# Antibody substitutions against a DUF1858 domain

The binder covers a largely helical surface of a DUF1858 domain-containing protein from the Terrabacteria group, where charged side chains lie beside a hydrophobic patch. All structures and binding effects here are computed predictions, not measurements.

Target: MIEIDADATIYQIVKDYPVIKEIMVELGFKDILKPGLLQSVGRIMSINKGCSMKNIPIIEAQNVFKANGFYLRIQD

Starting antibody Fv: VH: EVQLQQSGAELARPGASVKLSCKASGYTDDFDINQWVKQRPGQGLEWIGAILMEAGEQRYIQNFKGKATLTADKSSSTAYMQLSSLASEDSAVYYCAREETEPLTRLEDYWGQGTSVTVSS VL: DIVMTQSPASLSMAIGEKVTIRCITSTDTGDDLNWYQQKPGEPPKLLISEGKNRFPGVPSRFSSSGYGTDFVFTIENMLSEDVADYYCLQHHGAPYTFGGGTKLEIK

Predicted starting complex, target first:
């Protein structure tokens, strides 16, 4: 299972593992499909903060990642 | 084209705080990220941090956590950096920069003129 | 944080010579490496983005190559106007990090 830091930038994570873009859409981050948003907002935004802003429980995000072969690491 | 206008030079005493501003003007609305960079006299560039102008999410290099606080006012297109507990090593020129990533074909690179901060010993 | 090692720290070159500056990153940065030029009293300006793409208006004598962890910046046929400080920057991960810089002078 591949480990992903929930506080790393979304840009870095998707650049390293392109399939995660589809996982983010499944989780509710449909804006990631908007042209240019990943390369701009995504360079600062994290999964952890993005989930907080969208009122998505971080445990739900962890379960969705786990179902796709990724362990989403959450720091305290 | 976009222009970044930074606030004027600051002279401060040790232990004080200063708040620098960086206002964007121009016709484009595509700015997402405002960055801050430090340069001490005769030294290299140091990346301080960045803020998303709309969302307010921040990133800092470790050395500036607790030293710098980034905020943004989306309605005025102005970014701010507060430097706290000033010491002589904080004497530098501080640049703001905005990276506009046009999704189609062009990269934009905008820098302010720099703000000099002098901390008297 | 991604550590950037830029070399050399200073370089003296004659007009018409080839300038080579290297930037090594501590982790794989893909193509997320930019090169900046800074002249005294001025803000930096972007020369090359994404490892190889010249910013509009930048002369073709400036180029860069590399991917991952090892990047090379080149000026073919140095001119007096190229006297400046040069910096690499990674923006693969936040925080972004600059290389230590290279001071380029005329011999």
């Amino acid at each position: 299972m591949i480990e992903i830091d929930a506080d790393a930038t979304i840009y870095q994570i998707v650049k390293d593992y392109p399939v995660i873009k589809e996982i983010m859409v499944e989780l509710g981050f449909k804006d990631i499909l908007k042209p240019g948003l990943l390369q701009s907002v995504g360079r600062i935004m994290s999964i952890n903060k993005g989930c907080s802003m969208k009122n998505i429980p971080i445990i739900e995000a962890q379960n969705v990642f786990k179902a796709n072969g990724f362990y989403l690491r959450i720091q305290d | 084209e976009v222009q970044l206008q930074q606030s004027g030079a600051e002279l401060a005493r040790p232990g004080a705080s200063v708040k620098l501003s960086c206002k964007a003007s121009g016709y484009t609305d595509d700015f997402d990220i405002n960055q801050w960079v430090k340069q001490r006299p005769g030294q290299g560039l140091e990346w301080i941090g960045a803020i998303l102008m709309e969302a307010g999410e921040q990133r800092y290099i470790q050395n500036f956590k607790g030293k710098a606080t980034l905020t943004a006012d989306k309605s005025s297109s102005t970014a701010y950096m507060q430097l706290s507990s000033l010491a002589s090593e904080d004497s530098a020129v501080y640049y703001c920069a905005r990276e506009e990533t046009e999704p189609l074909t062009r990269l934009e690179d905008y820098w302010g003129q720099g703000t000099s901060v002098t901390v008297s010993s | 944080d991604i550590v950037m090692t830029q070399s050399p720290a200073s370089l003296s070159m004659a007009i018409g010579e080839k300038v080579t500056i290297r930037c090594i990153t501590s982790t794989d940065t893909g193509d997320d490496l930019n090169w900046y030029q800074q002249k005294p009293g001025e803000p930096p300006k972007l020369l090359i983005s994404e490892g190889k793409n010249r910013f509009p208006g930048v002369p073709s004598r400036f180029s860069s190559s590399g991917y991952g962890t090892d990047f090379v910046f080149t000026i073919e046929n140095m001119l007096s106007e190229d006297v400046a400080d040069y910096y690499c920057l990674q923006h693969h991960g936040a925080p972004y990090t600059f290389g230590g810089g290279t001071k380029l002078e005329i011999k």

Numbering is sequential along each chain. Binder residues are marked heavy-chain or light-chain, and unmarked residues are the target's. Each round builds on, and is compared with, the best design so far.

## Light-chain H91N and H92Y

In CDR-L3, light-chain His91 packs and hydrogen-bonds with Arg43, while light-chain His92 touches Gln12 and Lys15 and bonds to Asp16. The pair gives a predicted gain and is kept. The asparagine retains only the backbone bond to Arg43, and the tyrosine preserves its predecessor's contacts. New contacts from light-chain Tyr96 to Arg43 and heavy-chain Glu57 to Ser46 may contribute.

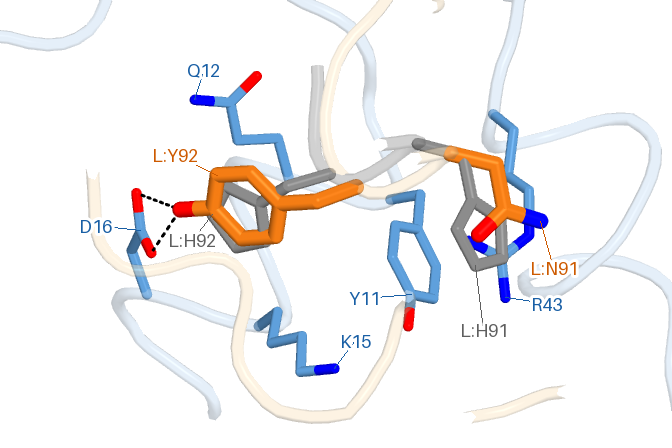
Light-chain H91N and H92Y near Gln12, Asp16 and Arg43, with old side chains gray, new ones orange and target residues blue. These views use one predicted model apiece and draw its polar contacts as dashes; the description keeps to bonds found in a majority of the models.

## Light-chain D32Y and Y92T

Light-chain Asp32, in CDR-L1, bonds to Tyr11 and forms salt bridges with Lys15 and Arg43. Light-chain Tyr92 touches Gln12, Lys15 and Asp16. The variant is far inferior by the score, with no reliable placement on the target. Removing a carboxylate between two positive charges is a plausible cause, though untested alone.

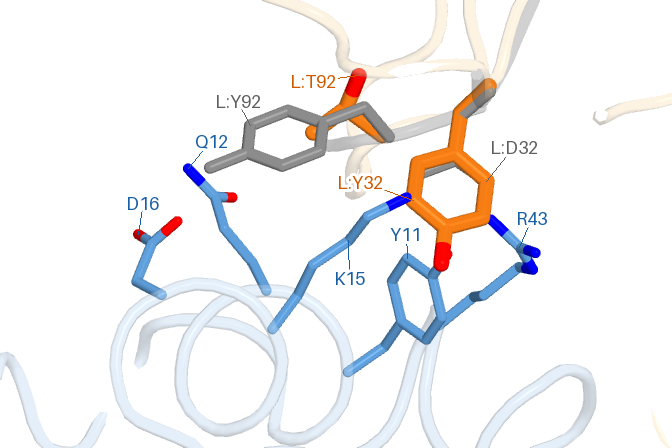
Light-chain D32Y and Y92T on the earlier design's pose, near Tyr11, Lys15 and Arg43.

## Light-chain N91W and G93P

Light-chain Asn91 bonds to Arg43 through its backbone, and light-chain Gly93 grazes Gln12. A large predicted loss follows. Tryptophan packs against Arg43 and proline against Gln12, but light-chain Asp31 loses its Lys15 salt bridge. Bulk and rigidity may strain the loop.

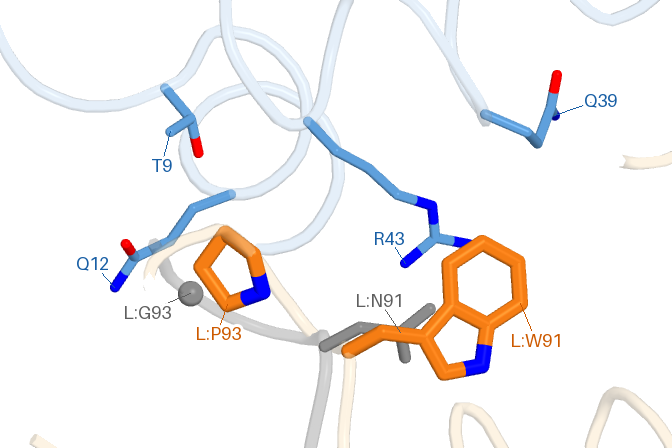
Light-chain N91W and G93P beside Gln12 and Arg43.

## Heavy-chain A50T and L104I, light-chain Y96T

Heavy-chain Ala50 brushes Ile44, heavy-chain Leu104 lies against Pro35, and light-chain Tyr96 rests on Arg43. The predicted loss is large, and the complex has no dependable pose. Losing the ring beside Arg43 may matter, but the three effects cannot be separated.

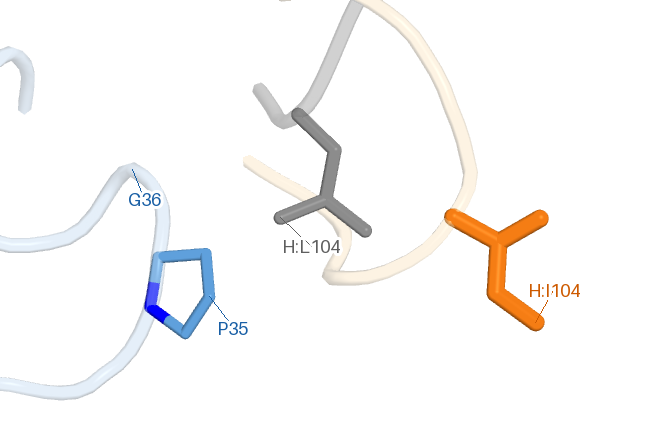
Heavy-chain L104I on the earlier design's pose, near Pro35 and Gly36.

## Heavy-chain L104S

Heavy-chain Leu104, in CDR-H3, contacts Pro35. With serine, the design is about level by the score and is not kept. The small side chain only skims Gly36, suggesting that the Pro35 contact contributes little.

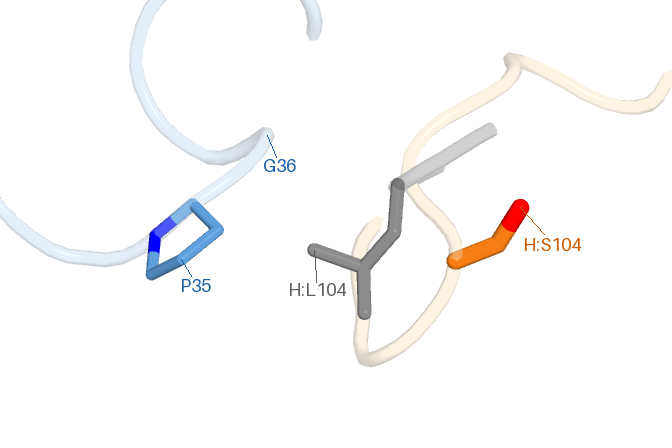
Heavy-chain L104S beside Pro35 and Gly36.

## Light-chain Y92L

Light-chain Tyr92 packs against Gln12 and Lys15 and bonds to Asp16. Leucine is superior by the score and carries forward. It keeps the packing, while light-chain Ala94 gains a backbone-to-backbone bond with Arg43 and heavy-chain Ile33 reaches Val41. Closer seating may offset the lost Asp16 bond and the lost bridge from light-chain Asp31 to Lys15.

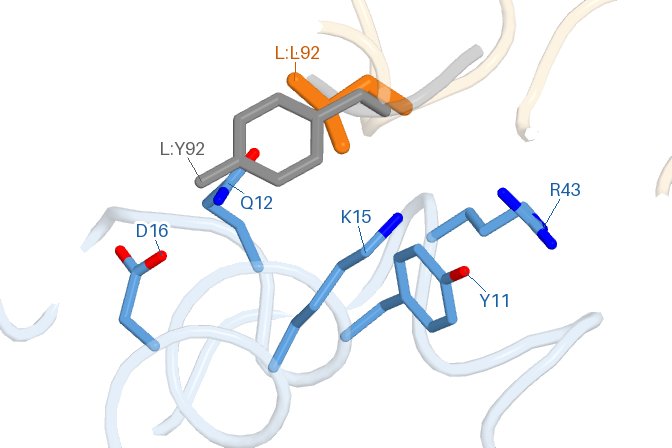
Light-chain Y92L near Gln12, Lys15 and Asp16.

## Heavy-chain P103R, light-chain N91G and Y96N

Heavy-chain Pro103 sits against Gly36 and Ser40, while light-chain Asn91 and Tyr96 both contact Arg43. Together the substitutions bring a large predicted loss. Neither the new arginine nor the new asparagine holds a target contact, and glycine keeps only the backbone bond. Stripping the packing around Arg43 probably contributes.

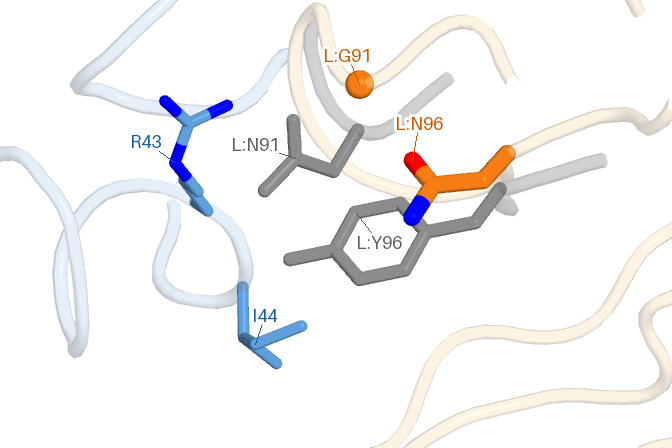
Light-chain N91G and Y96N near Arg43 and Ile44.

## Heavy-chain P103H, light-chain G30E

Heavy-chain Pro103 covers Gly36 and Ser40, and light-chain Gly30 hardly reaches Lys15. This variant is inferior by the score. Glutamate forms a salt bridge with Lys15, but histidine only grazes Gly36. Heavy-chain Thr101 also loses its backbone bond to Ser40, and light-chain Leu92 leaves Lys15. These losses seem to outweigh the added charge pair.

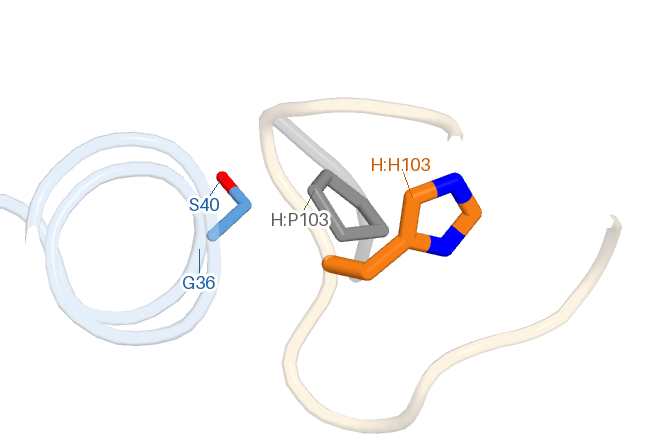
Heavy-chain P103H beside Gly36 and Ser40.

## Heavy-chain A55T and E57W

In CDR-H2, heavy-chain Ala55 touches Met53, and heavy-chain Glu57 lies along Ile44, Met45 and Lys49 while bonding to Ser46. The result is a large predicted loss. Threonine still meets Met53, and tryptophan trades the Ser46 bonds for one to the Ile44 backbone. Heavy-chain Thr101 and Pro103 lose contacts with Ser40, so the added bulk may shift the binder.

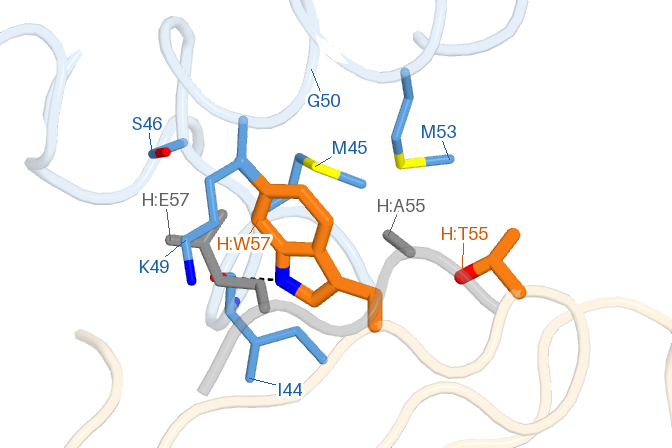
Heavy-chain A55T and E57W near Ile44, Ser46 and Met53.

## Light-chain T29V and A94L

Light-chain Thr29 brushes Lys15, and light-chain Ala94 shares a backbone bond with Arg43. By the score the pair is far inferior, and its placement is uncertain. Leucine may crowd that close backbone approach, though the valine could also contribute.

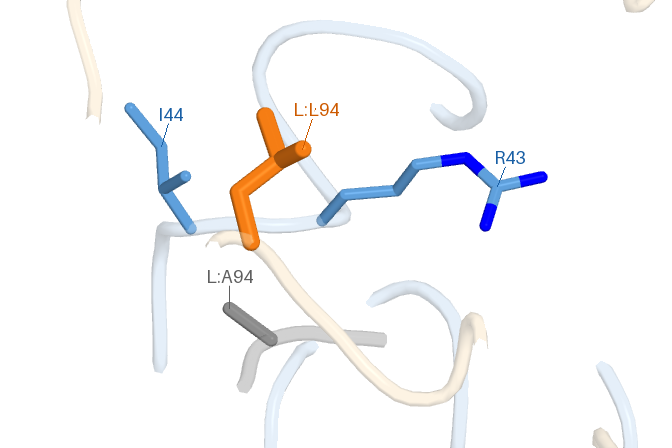
Light-chain A94L near Arg43 and Ile44.

## Heavy-chain F31N and L104V, light-chain G30Y

Heavy-chain Phe31, in CDR-H1, has no stable target contact, heavy-chain Leu104 touches Pro35, and light-chain Gly30 skims Lys15. The combination yields a predicted gain and becomes the best design so far. Asparagine settles against Leu37 and Val41, while valine makes no lasting contact. Tyrosine packs on Lys15 and bonds to Asp16, and light-chain Asp31 regains its Lys15 bridge. Fuller coverage at both ends of the site probably helps, but no substitution is isolated.

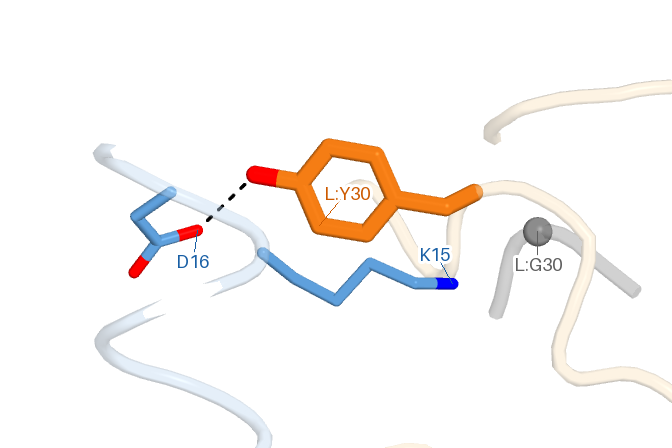
Light-chain G30Y beside Lys15 and Asp16.

## Heavy-chain A50L, L52A and V104L

Heavy-chain Ala50 grazes Ile44, heavy-chain Leu52 covers Val41 and Ile44, and heavy-chain Val104 stays mostly clear of the target. The predicted loss is large, with no trustworthy pose. The CDR-H2 changes are the likelier cause, since they rearrange the cover over the hydrophobic patch and earlier designs tolerate heavy-chain Leu104.

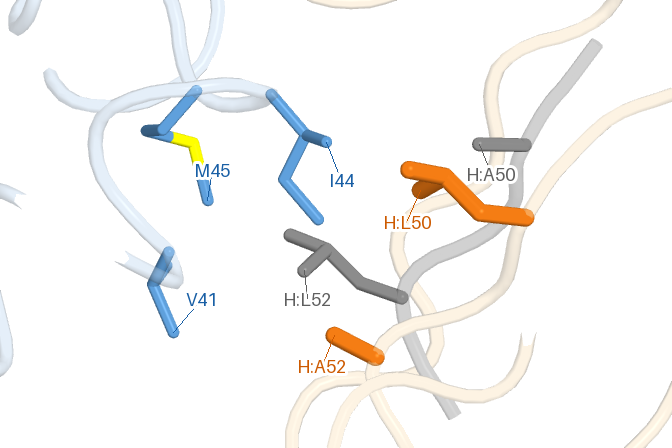
Heavy-chain A50L and L52A near Val41, Ile44 and Met45.

## Light-chain L92Y

Light-chain Leu92 now touches Tyr11, Gln12 and Lys15. Restoring tyrosine makes no clear predicted difference, so leucine stays. Tyrosine bonds to Gln12 and Asp16, but light-chain Ala94 loses its Arg43 bond. The trade appears even here, so leucine's earlier advantage may depend on its neighbours.

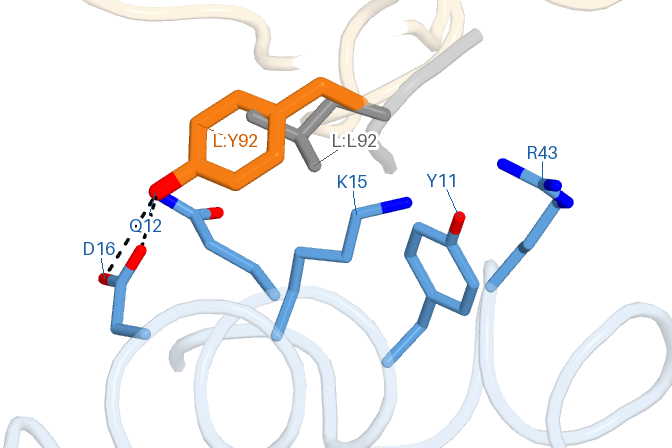
Light-chain L92Y near Gln12, Lys15 and Asp16.

## Heavy-chain L107I, light-chain A94L

Heavy-chain Leu107 has no regular target contact, and light-chain Ala94 bonds to the Arg43 backbone. The pair shows a predicted loss. Isoleucine barely reaches Arg43, and the new leucine packs against Thr9 and Ile44 without the backbone bond. Heavy-chain contacts with Leu37 and Met53 also disappear. Both variants containing light-chain A94L fare worse, suggesting this position needs to stay small.

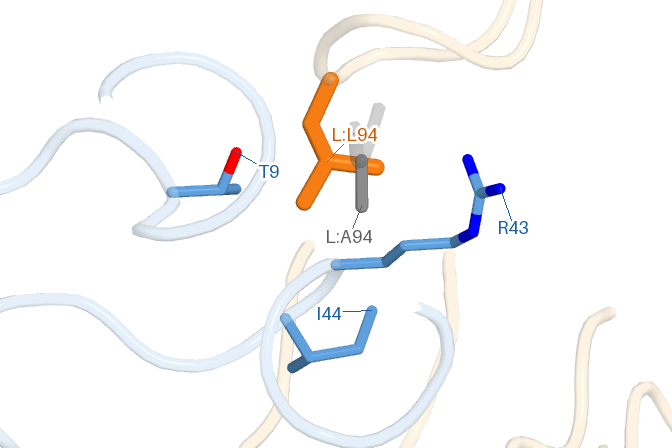
Light-chain A94L near Thr9, Arg43 and Ile44.

## Heavy-chain E57V, light-chain N91D

Heavy-chain Glu57 lies against Ile44, Met45 and Lys49, and light-chain Asn91 makes its backbone bond to Arg43. The prediction is essentially unchanged, and neither substitution is kept. Valine retains Ile44 and Met45 but misses Lys49, while aspartate adds a salt bridge to Arg43. The effects may cancel, or both may be small.

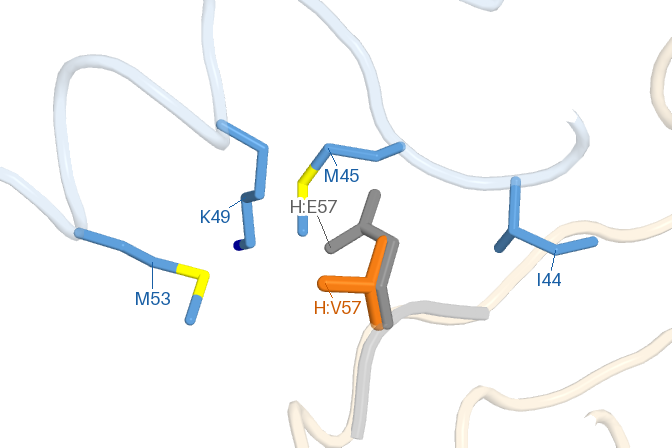
Heavy-chain E57V near Ile44, Met45 and Lys49.

## Heavy-chain L52I, light-chain Y96F

Heavy-chain Leu52 contacts Val41 and Ile44, while light-chain Tyr96 now only brushes Arg43. The variant is roughly equal by the score and is set aside. Isoleucine covers Ile44 and Met45, and phenylalanine packs against Arg43, as does light-chain Asn91. Keeping a branched hydrophobic group and an aromatic ring seems sufficient.

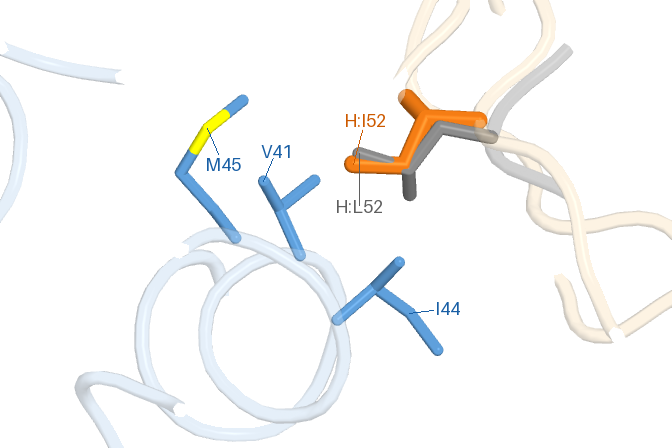
Heavy-chain L52I near Val41, Ile44 and Met45.

## Heavy-chain T101V

Heavy-chain Thr101, in CDR-H3, rests on Ser40. Valine brings neither a clear predicted gain nor a loss, so threonine stays. The similarly shaped side chain touches Gly36, Gln39 and Ser40, suggesting that the hydroxyl is dispensable.

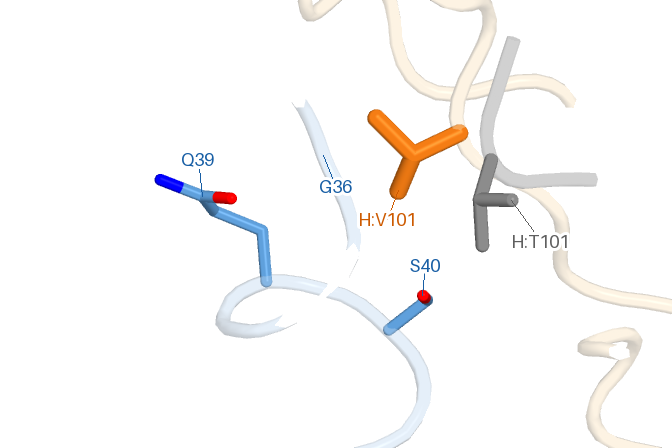
Heavy-chain T101V near Gly36, Gln39 and Ser40.

## The resulting design

The best design overall carries heavy-chain F31N and L104V with light-chain G30Y, H91N and H92L. It is far superior to the start by the score, and its interface is predicted with confidence.

Final sequence: VH: EVQLQQSGAELARPGASVKLSCKASGYTDDNDINQWVKQRPGQGLEWIGAILMEAGEQRYIQNFKGKATLTADKSSSTAYMQLSSLASEDSAVYYCAREETEPVTRLEDYWGQGTSVTVSS VL: DIVMTQSPASLSMAIGEKVTIRCITSTDTYDDLNWYQQKPGEPPKLLISEGKNRFPGVPSRFSSSGYGTDFVFTIENMLSEDVADYYCLQNLGAPYTFGGGTKLEIK

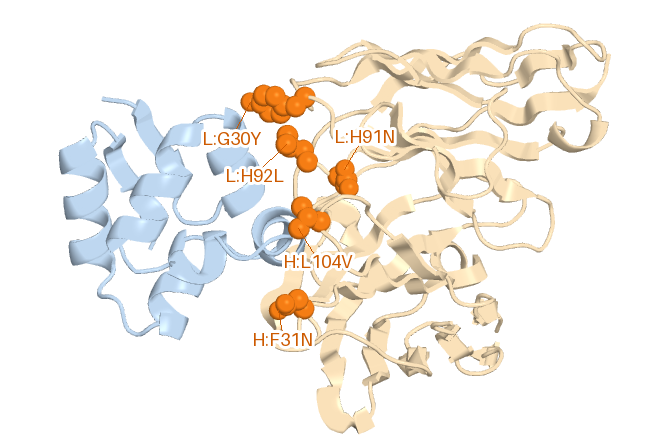
The final complex, with the target pale blue, the binder pale orange and side chains that differ from the start as orange spheres.

## What this target wants from a binder

On the charged side, the predictions favor light-chain acids: Asp32 between Lys15 and Arg43, Asp31 at Lys15, and Glu50 at Arg43. Light-chain Asn91 and a small light-chain Ala94 hold Arg43 through backbone bonds, with an aromatic ring at light-chain position 96 nearby. The Tyr11-to-Asp16 stretch suits tyrosine at light-chain position 30 and leucine or tyrosine at 92.

Around Val41 and Ile44, the predictions favor branched hydrophobic side chains at heavy-chain positions 33 and 52. Heavy-chain Arg59 bonds to the backbones of Asp7 and Ile44, and heavy-chain Asn31 covers Leu37. Heavy-chain positions 101 and 104 tolerate the polar and nonpolar residues tried.

The changes to avoid, all inferred from combined substitutions, are tryptophan at light-chain 91 or heavy-chain 57, and added bulk at light-chain 94 or heavy-chain 50. Removing light-chain Asp32, the light-chain 96 ring, heavy-chain Pro103 or the bulk of heavy-chain Leu52 also accompanies predicted losses. Extra contacts alone do not ensure a predicted gain, especially when they displace existing ones.